# Nanobody mutations against an ankyrin repeat domain

The target is an ankyrin repeat domain-containing protein from unclassified Nostoc; the chain shown may be one domain of it.

Target sequence: MKATALHASAYLRHPEVMKILIEYGINIDAQGPYNGYTALHDAVWQHNIEGVRLLVNAGARLDIKSKNGDTPLDIAKKSGRKEIVAMLSG

Starting nanobody, numbered sequentially along the chain: QVQLQESGGGLVQAGGSLRLSCAASGSISSYFLVGWYRQAPGKEREFVAAIIRSGGTYYADSVKGRFTISRDNAKNTVYLQMNSLKPEDTAVYYCAVTDIEPGFSMYWGQGTQVTVSS

This is the structural model for those sequences.
């Protein structure tokens, strides 16, 4: 199992590529092999606010835990990402 | 690795038109997408338009209805027709190709300046 292009575009902060991949039907909730991150974890970690918005609006699961047991919301709280915390809590 | 060269930039009055070209040193049809980005002074580079391998087109909201992306695969060239230009379109415009197999990669051109005077 390997990280998808959605992971890469999320952590490199290219929401335009993310939007296209989501519309193409990529697996939004796929987990990467090393840390168990979804693209939403990567978007939160990299402060990719528009990417977070795209993933949430596309129905990305908010409850998937990384290998360390963190949801995307957990990462947002630990990182002090207040706007992202609000987006993921609502 | 593909080399990209933009042309067609310049100074134009608000309301005017420009056509940008991006000539590639190799096949652009093999990439997942080819697109245009722009960077205004003091701002981050932002997405403008893209055309994907299958022919679908995508636009930033700020340029929809004014800009049209197209490509000529035989000439390995992508175009950006920019109509109804506004001073806020002033930026360096970059052509880029994106591939997602075997992994994510982006390759950038050198950029061409577009200046829209009021």
């Amino acid at each position: 199992m390997k990280a998808t292009a959605l992971h890469a575009s999320a952590y490199l902060r290219h929401p335009e590529v993310m939007k296209i991949l989501i519309e193409y039907g990529i697996n939004i909730d796929a987990q990467g092999p090393y840390n168990g991150y979804t693209a939403l974890h990567d978007a939160v970690w990299q402060h990719n606010i528009e990417g977070v918005r795209l993933l949430v609006n596309a129905g990305a699961r908010l409850d998937i835990k990384s290998k360390n047991g963190d949801t995307p919301l957990d990462i947002a709280k630990k990182s002090g990402r207040k706007e992202i915390v609000a987006m993921l809590s609502g | 690795q593909v080399q990209l060269q933009e042309s067609g930039g310049g100074l134009v009055q608000a309301g005017g038109s420009l056509r940008l070209s991006c000539a590639a040193s190799g096949s652009i049809s093999s990439y997942f997408l080819v697109g245009w980005y722009r960077q205004a002074p003091g701002k981050e580079r932002e997405f403008v338009a893209a055309i994907i391998r299958s022919g679908g087109t995508y636009y930033a909201d700020s340029v929809k209805g004014r800009f049209t992306i197209s490509r000529d695969n035989a000439k390995n060239t992508v175009y950006l027709q920019m109509n109804s230009l506004k001073p806020e379109d002033t930026a360096v415009y970059y052509c880029a190709v994106t591939d997602i197999e075997p992994g994510f990669s982006m390759y950038w051109g050198q950029g061409t300046q577009v200046t829209v005077s009021s």

Everything here, structures and outcomes alike, is computed by a structural model: plausible, but not verified by experiment.

## CDR1 and CDR2 on the target's helices

The first mutant combines L33G in CDR1 with T98P in CDR3. In the template, the starting nanobody, Leu33 makes only slight contact with the target's Val17 and Ile20, and Thr98 has no lasting contact. According to the prediction, the pair makes the binder much worse at holding the target, so the template stays. The model finds no placement it trusts for either new residue. A likely factor is that glycine has no side chain to offer the two nonpolar target residues.

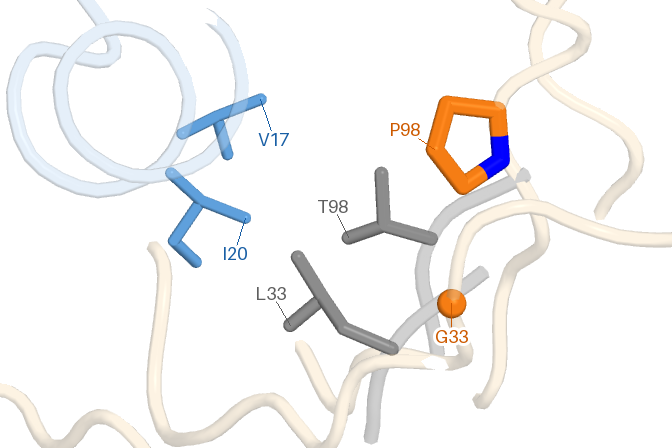
L33G and T98P, with the old side chains in gray, the new ones in orange and the target's Val17 and Ile20 in blue. Dashes in these pictures mark polar contacts in a single prediction; only those that persist from model to model count as bonds in the text.

The next mutant carries L33M and A50L. Leu33 is the same light contact as before, and Ala50 in CDR2 grazes the target's Ile20. Under this double variant, interaction with the target is predicted to be disfavoured, and the template is kept. Neither new side chain gets a reliable position, so the contacts don't explain the loss. Leucine is bulkier than alanine, and crowding at position 50 is one possibility.

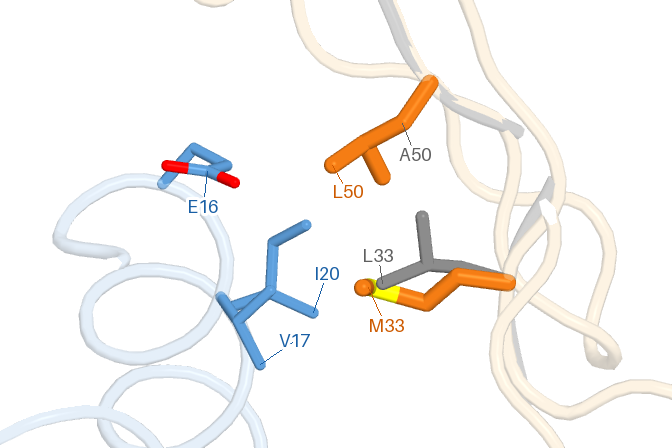
L33M and A50L laid onto the template's pose, near the target's Glu16, Val17 and Ile20.

A50L also appears in another mutant, this time with I52L. Ile52 in CDR2 sits against the target's Ile20 and Tyr24. The predicted outcome of A50L plus I52L is a large loss of binding to the target, and the template doesn't change. Again neither leucine is placed with confidence. Isoleucine and leucine are equally greasy, so shape or crowding is a likelier culprit than polarity.

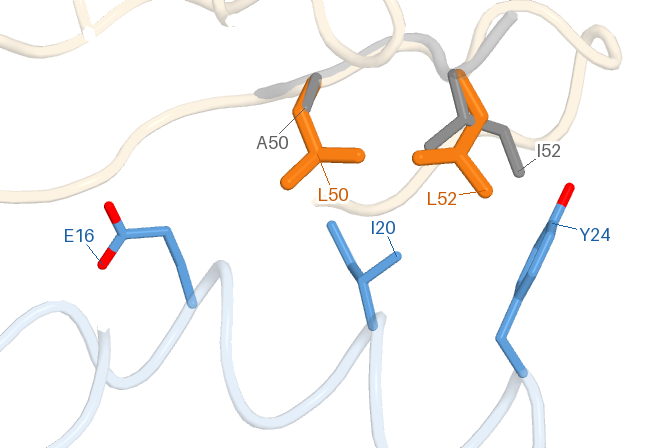
A50L and I52L laid onto the template's pose, with the target's Glu16, Ile20 and Tyr24.

I52L then comes with S54G. Ile52 has the contacts just described, while Ser54, also in CDR2, hydrogen-bonds to the target's Tyr24. The I52L/S54G variant shows poorer binding in the model, so it isn't carried forward. The new residues have no dependable placement, but glycine has no hydroxyl with which to replace serine's hydrogen bond. The two effects can't be separated.

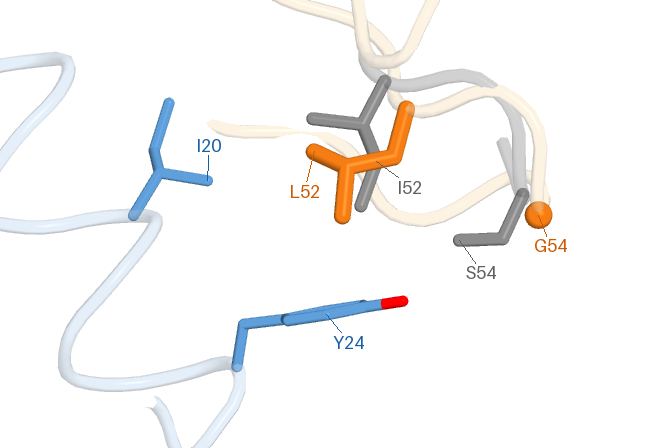
I52L and S54G beside the target's Ile20 and Tyr24.

## CDR3 and the edge around Tyr24

This mutant has two mutations in CDR3, I100F and F104W. Ile100 rests on the target's Ala5, and Phe104 covers Ala8, Ser9 and Leu12. According to the prediction, the pair makes the binder better at holding the target, and this mutant becomes the new template. The binder shifts on the target. Phe100 now lies against Leu21, Tyr24, Gly25 and Ile26, while Trp104 is held by a backbone-to-backbone hydrogen bond with Ala5. Elsewhere, the binder's Tyr37 gains contact with His14 and Val17, and its Tyr58 gains a hydrogen bond to Tyr24. A broad aromatic ring plausibly suits the mostly nonpolar patch at position 100, though neither mutation is tested alone.

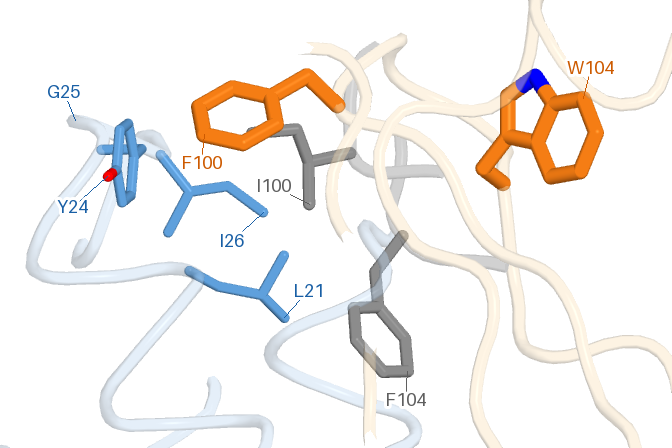
I100F and F104W, with the old binder laid onto the new pose, near the target's Leu21, Tyr24, Gly25 and Ile26.

F100K and S105N come next. Phe100 has the four-residue patch just described, and Ser105 lightly touches the target's Ala5 and Ala8. Under this variant, interaction with the target is predicted to be disfavoured; the template remains. Lys100 keeps only a faint contact with Tyr24, and Asn105 a faint one with Ala3. The pose moves, and Trp104 picks up Leu21, Tyr24 and Ile26, but Tyr58 loses its hydrogen bond to Tyr24, Pro102 leaves Lys2, and Gly103 loses a backbone hydrogen bond with Ala3. A charged lysine is probably a poor match for the patch phenylalanine covers.

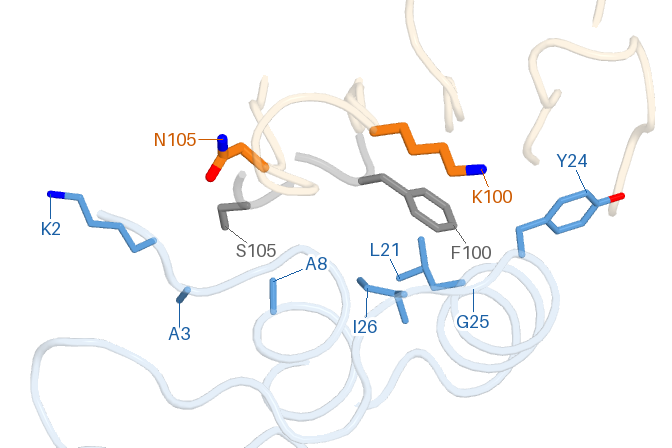
F100K and S105N among target residues including Lys2, Ala3, Leu21, Tyr24 and Ile26.

Another mutant pairs Y58I in CDR2 with F100Y. Tyr58 packs against the target's Ile20 and hydrogen-bonds to Tyr24; Phe100 fills its usual patch. The predicted outcome of Y58I with F100Y is a large loss of binding to the target, leaving the template in place. The model commits to no position for either residue. Isoleucine's side chain can't hydrogen-bond, which may account for part of the loss, but the share due to Tyr100 is unknown.

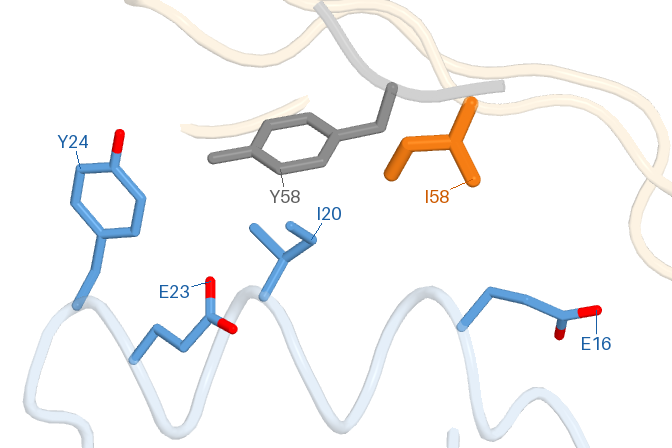
Y58I with the target's Glu16, Ile20, Glu23 and Tyr24.

F100R is then joined by G103I. Phe100 covers Leu21, Tyr24, Gly25 and Ile26, and Gly103 makes its backbone hydrogen bond with the target's Ala3. The F100R/G103I variant shows much poorer binding, again as a prediction, and the template stands. Arg100 only brushes Tyr24. Ile103 leans on Met1 in place of the bond to Ala3. Trp104 moves onto Leu21, Gly25 and Ile26, while Pro102 loses Lys2 and Met106 loses Ser9 and His14. As with lysine, a positive charge looks ill suited to position 100.

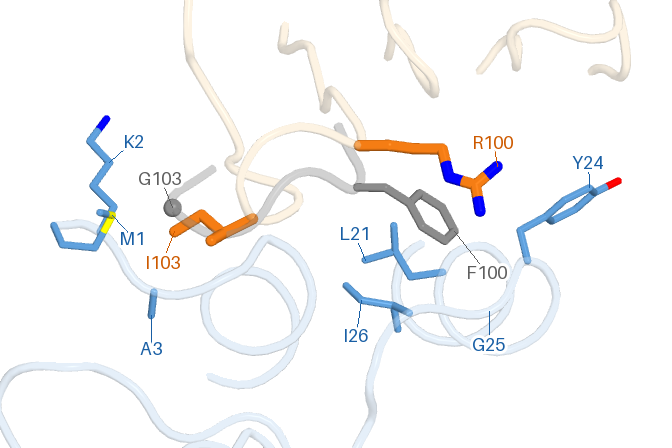
F100R and G103I near target residues including Met1, Ala3, Leu21, Tyr24 and Ile26.

The next pair is T98A and F100I, the latter restoring the original residue at position 100. In the current template Thr98 packs against the target's Ala5, and Phe100 holds its patch. According to the prediction, the two together make the binder much worse at holding the target, and the template is unchanged. Neither residue is placed reliably. Isoleucine is nonpolar but lacks the aromatic ring, which may matter here.

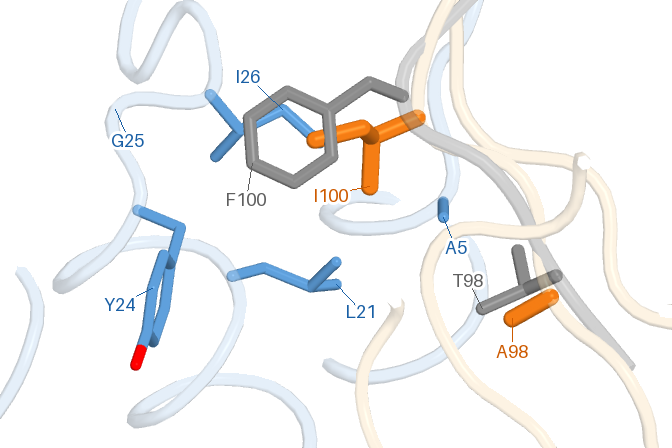
T98A and F100I laid onto the template's pose, with the target's Ala5, Leu21, Tyr24, Gly25 and Ile26.

F100V with G103E changes the same patch contact and the same backbone bond to Ala3. Under this variant, interaction with the target is predicted to be strongly disfavoured, so the template carries on. Val100 has no lasting contact, and Glu103 only skims Ala3 and Thr4. Tyr58's hydrogen bond to Tyr24 disappears, as do Pro102's contact with Lys2 and Met106's with Ser9. Valine is probably too small to cover what phenylalanine covers.

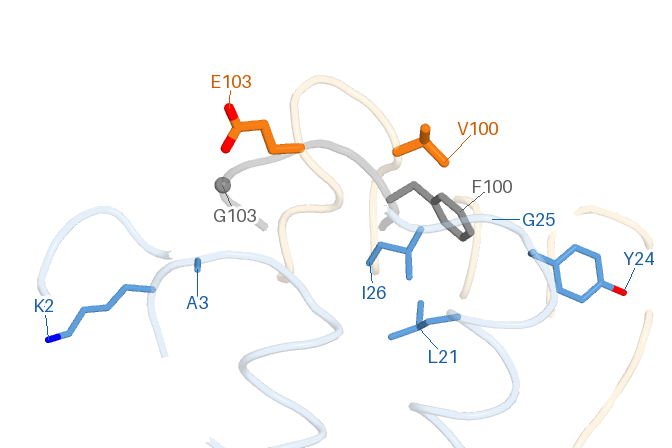
F100V and G103E near target residues including Lys2, Ala3, Leu21, Tyr24 and Ile26.

F100L is paired with M106I. Besides Phe100's patch, this affects Met106, which packs against the target's Ser9 and His14. The predicted outcome of the two mutations is a large loss of binding to the target; the template holds. With no trustworthy placement for either residue, the contacts can't say which matters more. Leucine, like isoleucine and valine, is greasy but has no ring.

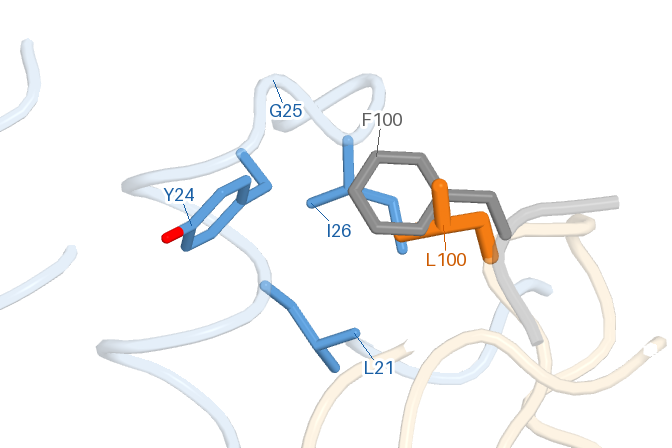
F100L laid onto the template's pose, with the target's Leu21, Tyr24, Gly25 and Ile26.

F100L returns alongside W104Y. Trp104 has its backbone hydrogen bond with the target's Ala5. The F100L/W104Y variant shows poorer binding by the model's estimate, and the template stays. The pose shifts: Leu100 reaches Ala5 and Leu21 only, whereas Tyr104 packs on Ala8, Ser9, Leu12, His14 and Val17 and hydrogen-bonds to His14. Tyr37 trades His14 and Val17 for Glu16, and Leu33 loses Ile20. The new contacts at 104 apparently don't make up for what goes missing, including most of the patch at 100.

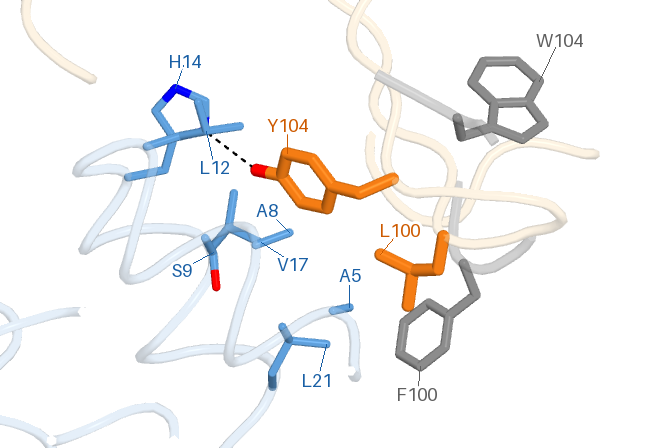
F100L and W104Y, with the old binder laid onto the new pose, near target residues including Ala5, Ala8, Leu12, His14 and Leu21.

## Phe32 and its surroundings

Here F32L in CDR1 is combined with P102Q in CDR3. Phe32 packs against the target's Ile20, Leu21 and Tyr24, and Pro102 against Lys2. According to the prediction, the pair makes the binder much worse at holding the target, and the template remains. No confident position emerges for Leu32 or Gln102. Losing an aromatic ring beside Tyr24 is a reasonable suspect, but P102Q may contribute.

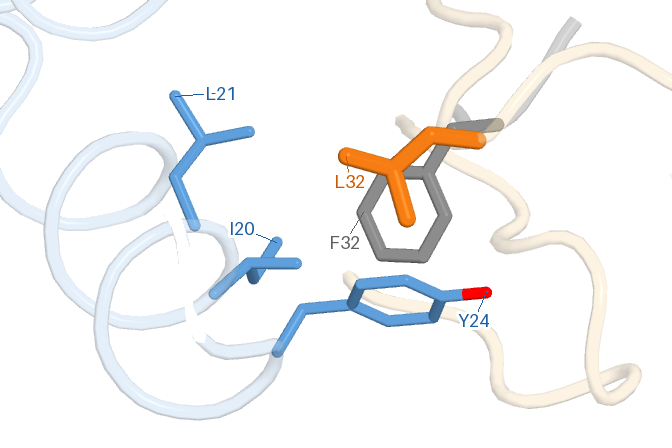
F32L beside the target's Ile20, Leu21 and Tyr24.

F32V comes with Y58W. Phe32 has the three contacts above, and Tyr58 has its packing on Ile20 and its hydrogen bond to Tyr24. Under this variant, interaction with the target is predicted to be strongly disfavoured, so neither mutation is kept. Both new residues lack a reliable placement. Valine is smaller than phenylalanine and has no ring, which fits the F32L result without proving the cause.

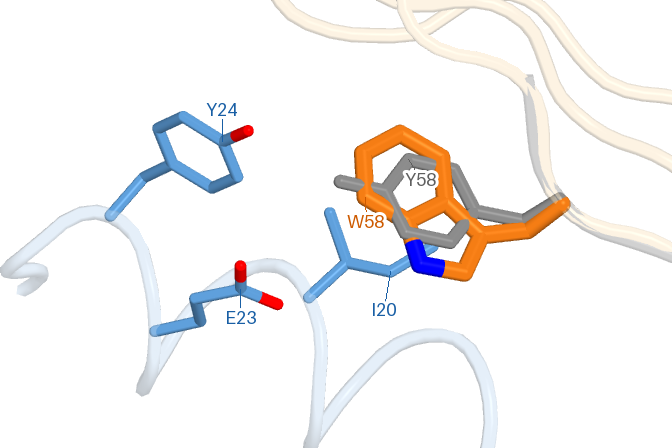
Y58W laid onto the template's pose, with the target's Ile20, Glu23 and Tyr24.

## CDR3 beside the target's first residues

P102D and G103Q sit next to each other. Pro102 packs against the target's Lys2, and Gly103 makes the backbone hydrogen bond with Ala3. The predicted outcome of this pair is a loss of binding to the target, and the template is retained. Asp102 makes only passing contact with Lys2 despite their opposite charges, and Gln103 lightly meets Lys2, Ala3 and Thr4. Met106 also leaves Ser9. The missing backbone bond to Ala3 is a likely contributor.

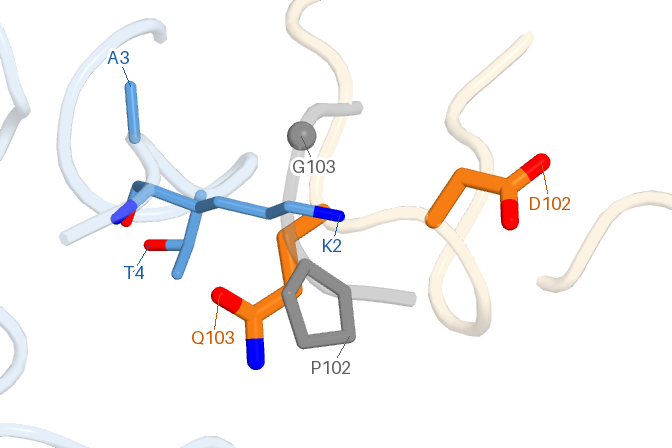
P102D and G103Q near the target's Lys2, Ala3 and Thr4.

## Position 33 alongside CDR3

L33S is joined by F100V. Leu33 now packs against the target's Ile20, and Phe100 covers its patch. The L33S/F100V variant shows much poorer binding in the prediction, and the template is unaltered. Neither residue gets a position the model trusts. Serine is small and polar, a doubtful partner for Ile20, but F100V clouds the reading.

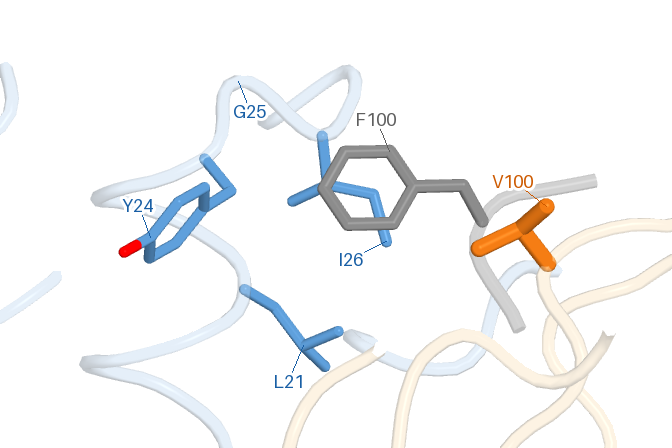
F100V laid onto the template's pose, with the target's Leu21, Tyr24, Gly25 and Ile26.

L33M comes back, now with W104F, which restores the original residue at 104. Leu33 touches Ile20, and Trp104 has its backbone bond with Ala5. According to the prediction, the two mutations make the binder better at holding the target, and this mutant replaces the template. Met33 packs against both Val17 and Ile20, Phe104 keeps the backbone bond, and Met106 loses Ser9 and His14. Methionine's longer, flexible side chain may explain the extra reach, but the credit can't be divided.

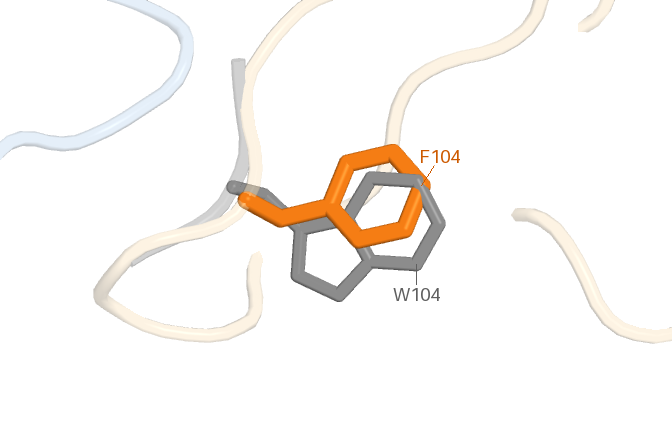
W104F, where no target residue is close enough to be drawn.

## The final complex

This last template is the best design overall, with a large predicted gain over the start. With Phe104 restored, it differs from the starting nanobody only by L33M and I100F.

Final nanobody: QVQLQESGGGLVQAGGSLRLSCAASGSISSYFMVGWYRQAPGKEREFVAAIIRSGGTYYADSVKGRFTISRDNAKNTVYLQMNSLKPEDTAVYYCAVTDFEPGFSMYWGQGTQVTVSS

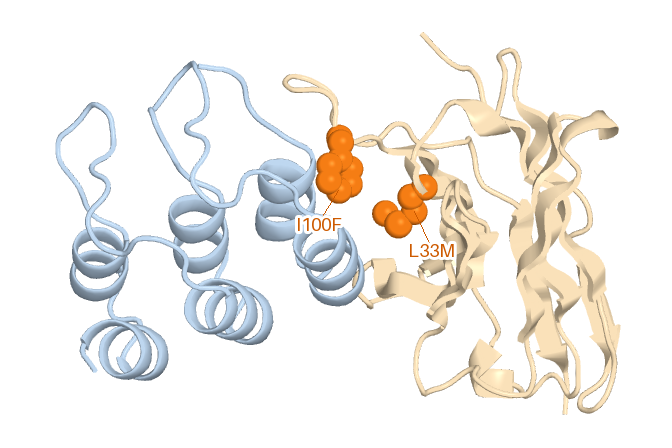
The whole final complex, target in pale blue and binder in pale orange, with the side chains that differ from the start as orange spheres.

## What this target wants from a binder

The predictions favor an aromatic, nonpolar side chain at position 100, against the target's Leu21, Tyr24, Gly25 and Ile26. Phenylalanine is the best seen; lysine, arginine, tyrosine, valine, leucine and isoleucine all coincide with losses from the Phe100 template, though always beside a second mutation. Phe32 likewise looks worth keeping, since leucine and valine both accompany large losses.

Tyr58 appears valuable for combining packing on Ile20 with a hydrogen bond to Tyr24. Position 33 seems to want a nonpolar side chain with reach: methionine is in the best design, while glycine and serine appear in poor ones. Methionine also appears in a losing pair with A50L, so its benefit may depend on context. Keeping Ala50, Ile52 and Ser54 is the safer choice.

At the target's first residues, the predictions favor Pro102 on Lys2 and Gly103 with its backbone bond to Ala3; isoleucine, glutamate and glutamine at 103 all lose that bond. Position 104 is more tolerant, as phenylalanine and tryptophan both occur in improved designs with the backbone bond to Ala5. Above all, avoid charge or lost aromatic surface at position 100, and extra bulk at position 50, remembering that no mutation here is tested alone.